Designing a minibinder against an HTH luxR-type protein

The target is an HTH luxR-type domain-containing protein from an Acidobacteriota bacterium.

Target sequence: MQASRQLGHTSVGDGRGPKMGNTSRHIDLTPRERDVVRGVVAGWKNRQMAQEFGLTEQAVKNVLSNVYHKCHVRNRLELAMFAMRHHLVPD

Starting binder: SGVAPAALNRALAQAADFVLRTSPKDTPERRMRRNGRYLYRAMVTEIEDNAPPDETPEERRAREEEIRELERAFRRGLREQLRRIREALRAA

The predicted pose of the binder on its target:
Amino acid sequence: MQASRQLGHTSVGDGRGPKMGNTSRHIDLTPRERDVVRGVVAGWKNRQMAQEFGLTEQAVKNVLSNVYHKCHVRNRLELAMFAMRHHLVPD
Amino acid sequence: SGVAPAALNRALAQAADFVLRTSPKDTPERRMRRNGRYLYRAMVTEIEDNAPPDETPEERRAREEEIRELERAFRRGLREQLRRIREALRAA
């Protein structure tokens, strides 16, 4: 990781449009994973998410595990903090 | 001993710092109450969802006690963070 400044290409610049390919607000979650993150933020239990999304409770647990790995968090508390910091929680 | 209460208290403090940095002046208390509740419910929900299907009465009692301890920690921790927020807003 070098002086990041270079590519960190400080967004100074100019319309260097940093990139269109970076949708930025996404952290590479699938639609189902995003649904489950919204359920966690809403405070839903696994059973409630399963009912709402048409999944089994085990499927919800599996999706949560994938979300935890992708977001580098270890539990619901950390996921809720992550969602808050990344504007996945309603203001 | 309270690994979970300590983690909740740290998260509440971080949430308070976050809302103070990012909120218009009329919203920090409302956002703190809402965000604090998200953090608290996340912990309780994980405990409830992880209860074993063949939980004994003694295990159920221990789990319910853990949740009660978390509720107490939440009420006290939220009150403290709201006090800090109000104090910071008056100083501004």

Every structure here is predicted, and every verdict on binding is computed from those structures rather than measured.

1. What does R41G do to the starting binder? The model makes this variant much less likely to bind. R41, on the binder's second helix, only grazes the target's G43, and glycine keeps no steady contact. So small a loss hardly explains the result, but glycine's tendency to loosen helices might. The starting binder stays as the working design.

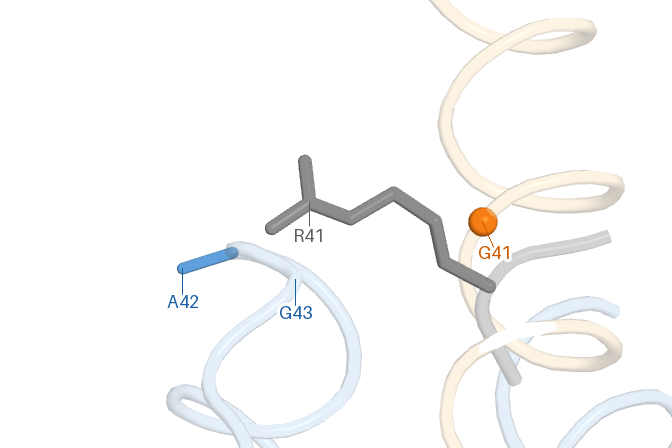
R41G beside the target's A42 and G43, with the old side chain gray, the new one orange and target residues blue. Here and below, any dashes link polar atoms that lie close in one sampled model; the text counts only contacts that most of the models share.

2. How do M43I, E48H and F74Y fare together? The variant is more likely to bind, by the model, and becomes the working design. On the second helix, I43 touches the target's L77 more lightly than methionine did, and H48 rests against the target's K45 where glutamate formed a salt bridge. Position 74, on the third helix, has no steady target contact either way. The binder's R41 and T45 settle against the target's G43, while its Q14 and R34 lose contacts. No single change can take the credit.

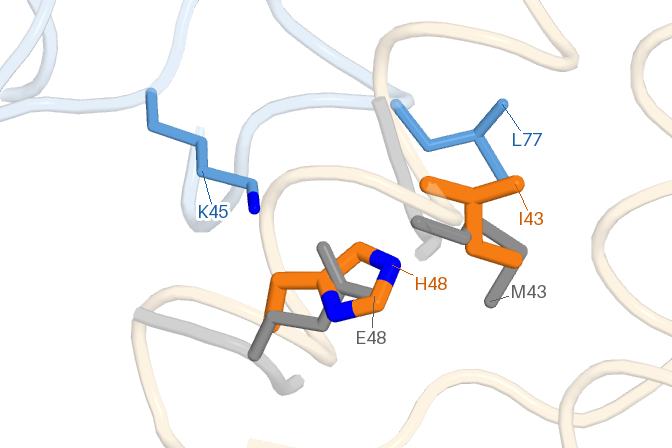
E48H and M43I with the target's K45 and L77.

3. What about R34L, L39M and E46T, all on the second helix? Binding becomes far less likely in the model, which cannot place this variant with confidence. In the working design, R34 hydrogen-bonds to the backbone of the target's D91, and E46 to that of its R76. L39 lies against the target's L77, A80, M81 and M84, a hydrophobic patch. With all these sites altered, the cause is unclear.

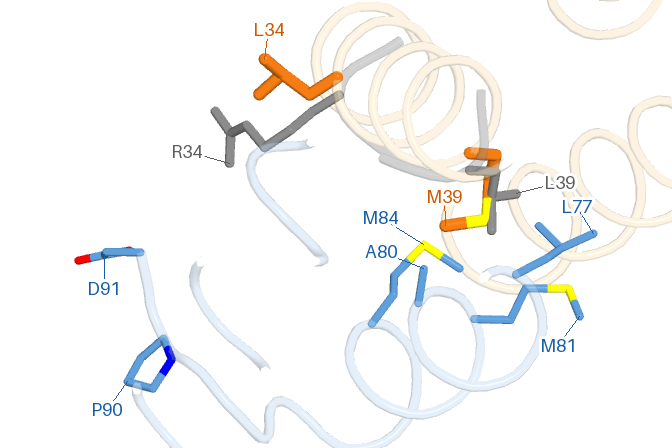
L39M and R34L with the target's L77, A80, M81, M84, P90 and D91.

4. What happens with L39F alone? The model rates it more likely to bind. Phenylalanine meets the same target residues as leucine: L77, A80, M81 and M84. Its broad ring probably covers this greasy surface more fully. F39 joins the working design.

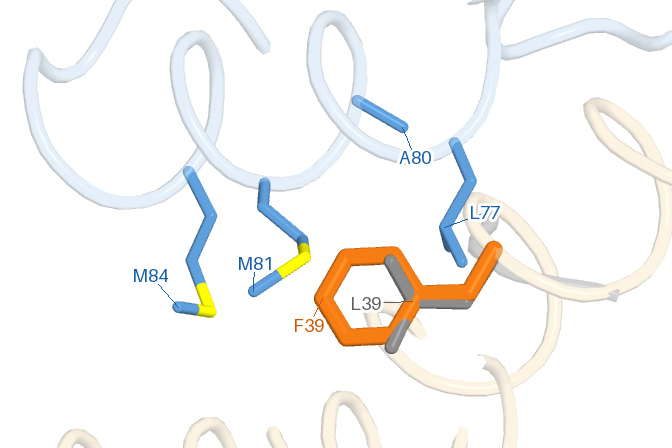
L39F with the target's L77, A80, M81 and M84.

5. Does A4S make a difference? The predicted chance of binding is about the same. Position 4 lies in a loop near the binder's start, and neither residue holds a contact with the target. The binder's I43 slips off the target's L77 at no apparent cost. A4 stays.

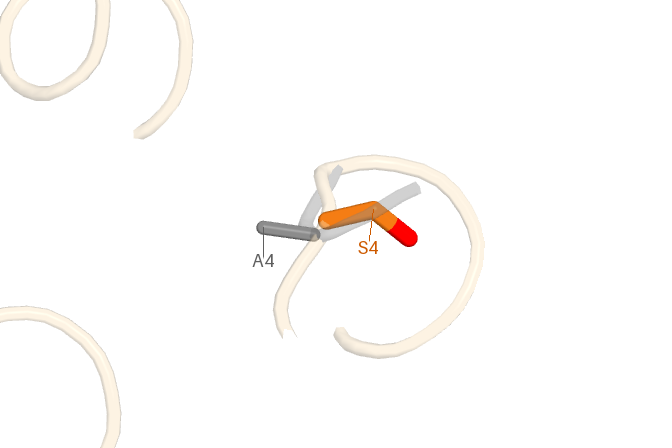
A4S, with no target residue close enough to draw.

6. How does the binder respond to R34H? It is much less likely to bind, according to the model. Arginine lies against the target's D91 and hydrogen-bonds to its backbone, whereas the shorter histidine only brushes it. The binder's Y38 also loses its hydrogen bond to the backbone of the target's P90. Arginine's reach and positive charge probably suit this acidic end of the target, and R34 is kept.

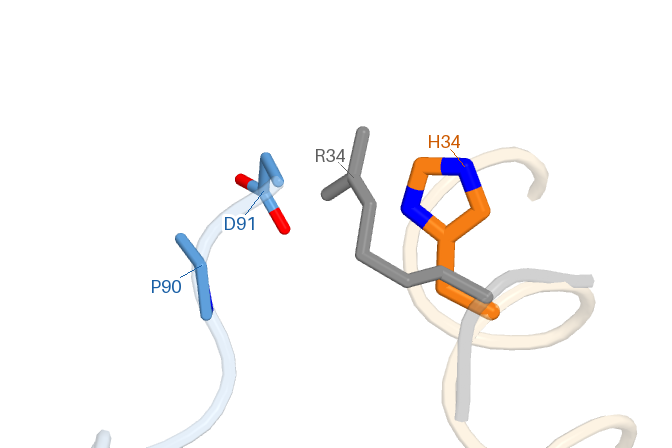
R34H with the target's P90 and D91.

7. What comes of combining L8S, R31W and F39M? The model finds binding far less likely, and the changes are dropped. On the first helix, S8 gives up leucine's faint contact with the target's L77. On the second, W31 lies against the target's M81 in place of arginine's salt bridge to D91, and M39 reaches only M81 of the hydrophobic patch. The whole binder shifts position, so these losses cannot be judged separately.

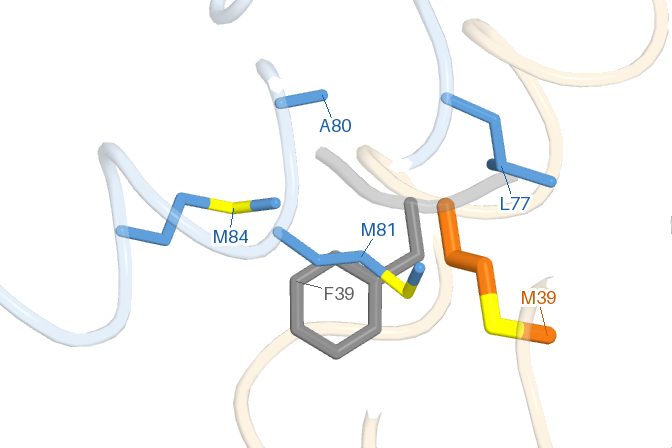
F39M with the target's L77, A80, M81 and M84.

8. And F39K by itself? This variant is much less likely to bind, by the model, and has no reliable predicted placement. Lysine would bring a charge to the patch that phenylalanine covers. Burying it without a partner is a plausible cause, and F39 remains.

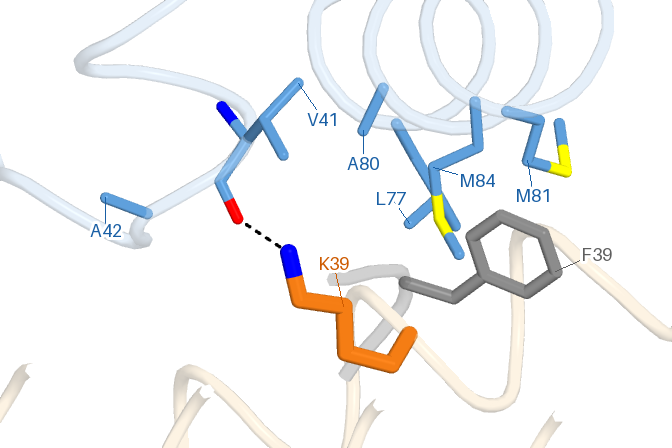
F39K with the target's V41, A42, L77, A80, M81 and M84.

9. What is the effect of T45S? Binding is predicted to be more likely. Threonine, on the second helix, touches the target's G43 and K45 and hydrogen-bonds to the G43 backbone. Serine stays against G43 but bonds to the target's R76 instead. Shedding a methyl group may free the hydroxyl to reach this partner. Although the binder's R34 loses its hydrogen bond to the target's D91, the variant becomes the working design.

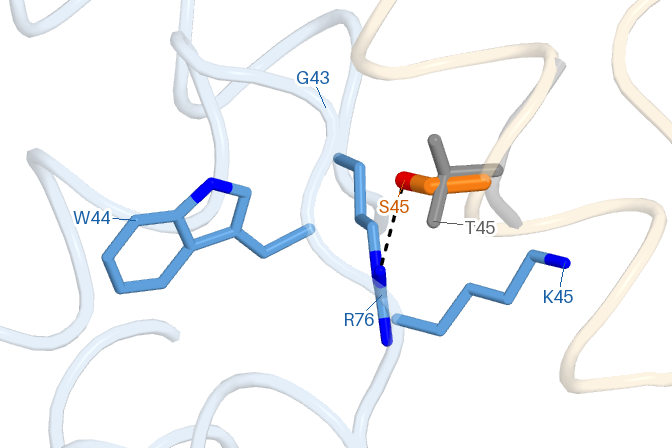
T45S with the target's G43, W44, K45 and R76.

10. Where does D49E leave things? The model sees about the same likelihood of binding. Both residues, late in the second helix, touch the target's K45 and N46 and hydrogen-bond to the N46 backbone. The longer glutamate loses the salt bridge to the target's R76 but adds a hydrogen bond to N46, perhaps an even trade. D49 stays.

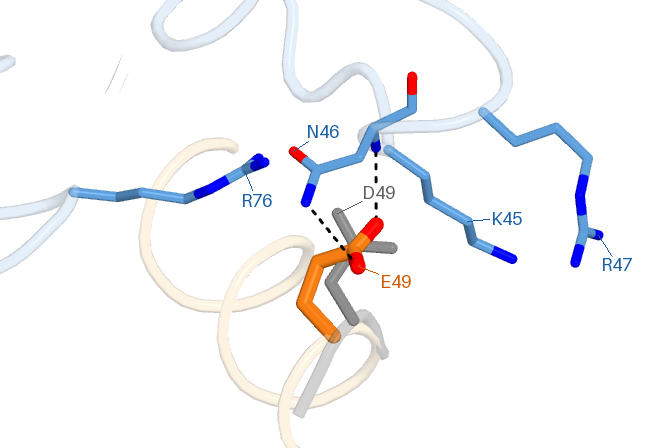
D49E with the target's K45, N46, R47 and R76.

11. How does the trio R31Q, Y38D and D49L turn out? It is far less likely to bind in the model, which finds no convincing arrangement for the complex. The changes remove the charges that pair with the target's D91 and R76. They also put an acid in place of the second-helix tyrosine that lies against the target's V41, V89 and P90. Any of these could matter, and none is carried forward.

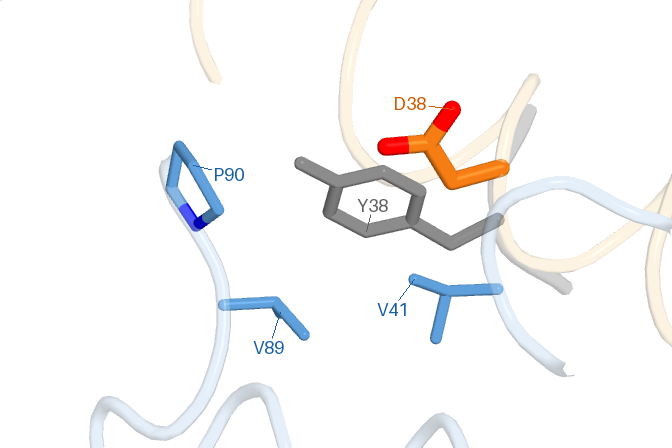
Y38D, laid onto the earlier design's pose, with the target's V41, V89 and P90.

12. What if H48E restores the original residue? The variant is about as likely to bind, by the model. Glutamate rests against the target's K45 as histidine does, without regaining its salt bridge. This hints that E48H was not the main source of the gain in variant 2. The working design keeps H48.

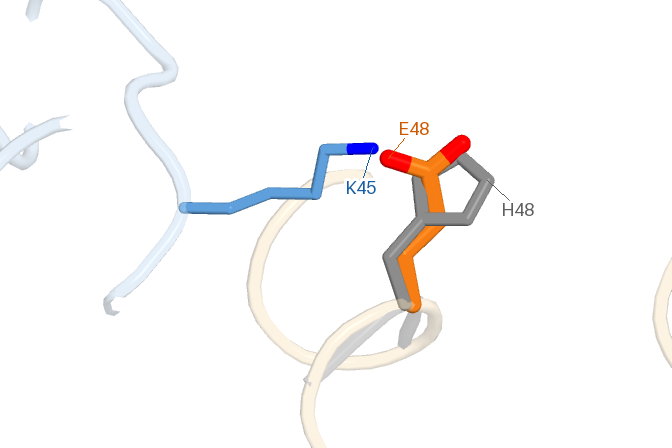
H48E with the target's K45.

13. What does R41L bring? The predicted likelihood of binding holds roughly steady. Arginine touches the target's A42 and G43, and leucine only A42. The charge seems dispensable, and since both residues favor helices, the result fits the idea that glycine weakened the helix in variant 1. R41 is retained.

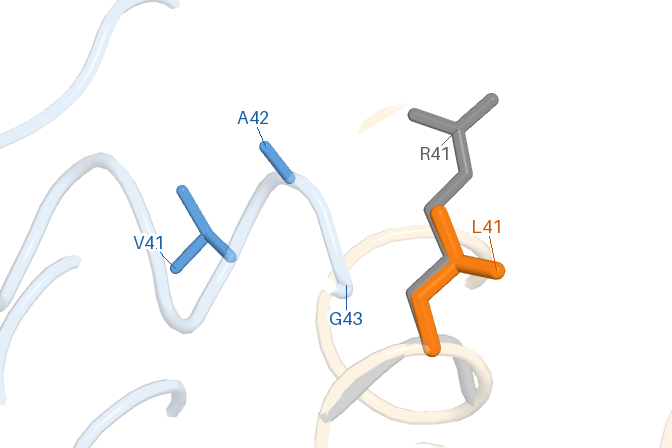
R41L with the target's V41, A42 and G43.

14. Does L8I matter? By the model, binding is about as likely as before. Both hydrophobic side chains only skim the target's L77 from the first helix, so their shape probably counts for little. L8 stays.

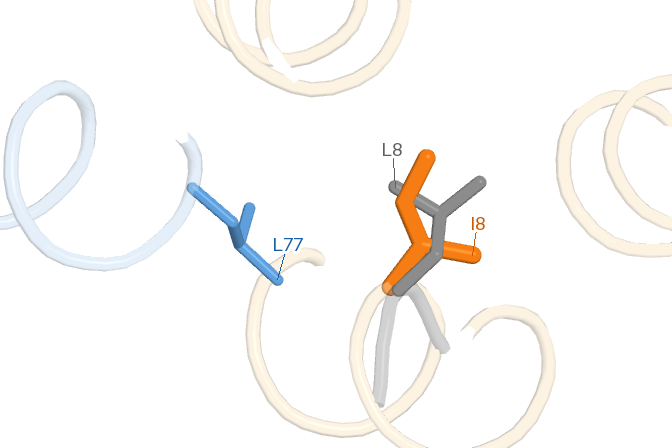
L8I with the target's L77.

15. What follows from A15Y, R31Y and D49N? The model judges the variant much less likely to bind. On the first helix, Y15 extends alanine's contact with the target's M84 to M81, but the binder's A11, Q14 and F18 lose contacts with those methionines, possibly through crowding. Y31 loses the salt bridge to the target's D91. N49 trades the one to its R76 for a hydrogen bond to N46, much as glutamate did without penalty. That casts more suspicion on the tyrosines, though neither is isolated. All are discarded.

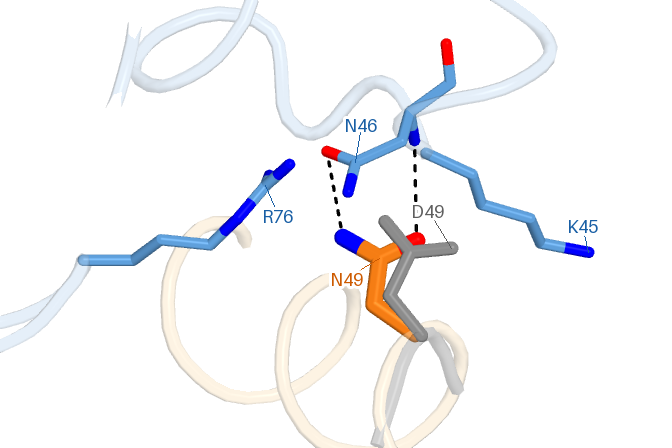
D49N with the target's K45, N46 and R76.

16. How about A7M, A11I and E46Q? Predicted binding is far less likely, and the binder's placement is uncertain. In the working design's first helix, A7 grazes the target's L77 and A11 fits against L77 and M81, so larger residues may lack room. Q46 also removes a negative charge beside the target's R76. The effects cannot be separated, and the working design stands.

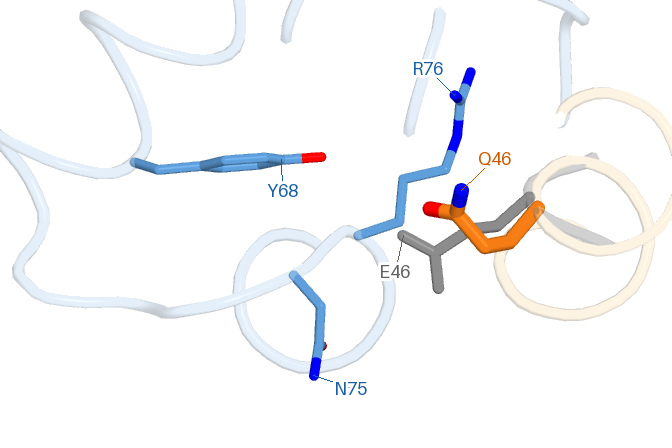
E46Q with the target's Y68, N75 and R76.

17. What does E46N do on its own? The variant is less likely to bind, by the model. Glutamate touches the target's N75 and R76 and hydrogen-bonds to the R76 backbone, while asparagine keeps only the contact with R76. The shorter, neutral side chain probably cannot reach or accept that bond as well. E46 stays.

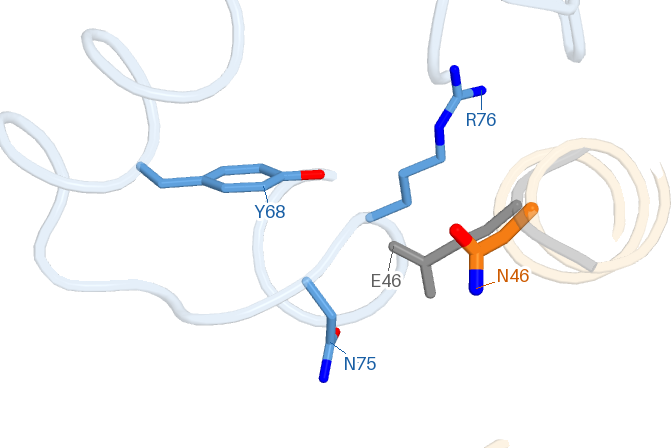
E46N with the target's Y68, N75 and R76.

The best design overall is variant 9, which carries L39F, M43I, T45S, E48H and F74Y. The model places it confidently and rates it far more likely to bind than the starting binder.

Final binder: SGVAPAALNRALAQAADFVLRTSPKDTPERRMRRNGRYFYRAIVSEIHDNAPPDETPEERRAREEEIRELERAYRRGLREQLRRIREALRAA

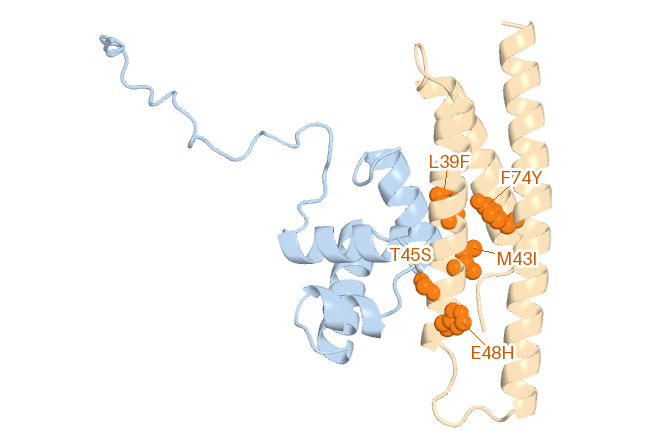
The final complex, with the target pale blue, the binder pale orange and side chains that differ from the start as orange spheres.

The predictions favor a binder whose second helix covers the target's L77, A80, M81 and M84, with phenylalanine preferred to leucine at position 39. The first helix borders this patch through A11, Q14, A15 and F18. Keeping positions 11 and 15 small looks prudent, though they were enlarged only alongside other changes.

Polar contacts flank the patch. At one end, the model favors arginine at binder position 34 against the target's D91, with R31 supplying a salt bridge and Y38 lying against the target's V41, V89 and P90. At the other, it prefers serine at 45 and glutamate at 46 for hydrogen bonds to the target's R76, and accepts either acid at 49. Positions 4, 8, 41 and 48 each tolerate a substitution. The predictions argue against lysine at 39, glycine at 41, histidine at 34 and asparagine at 46.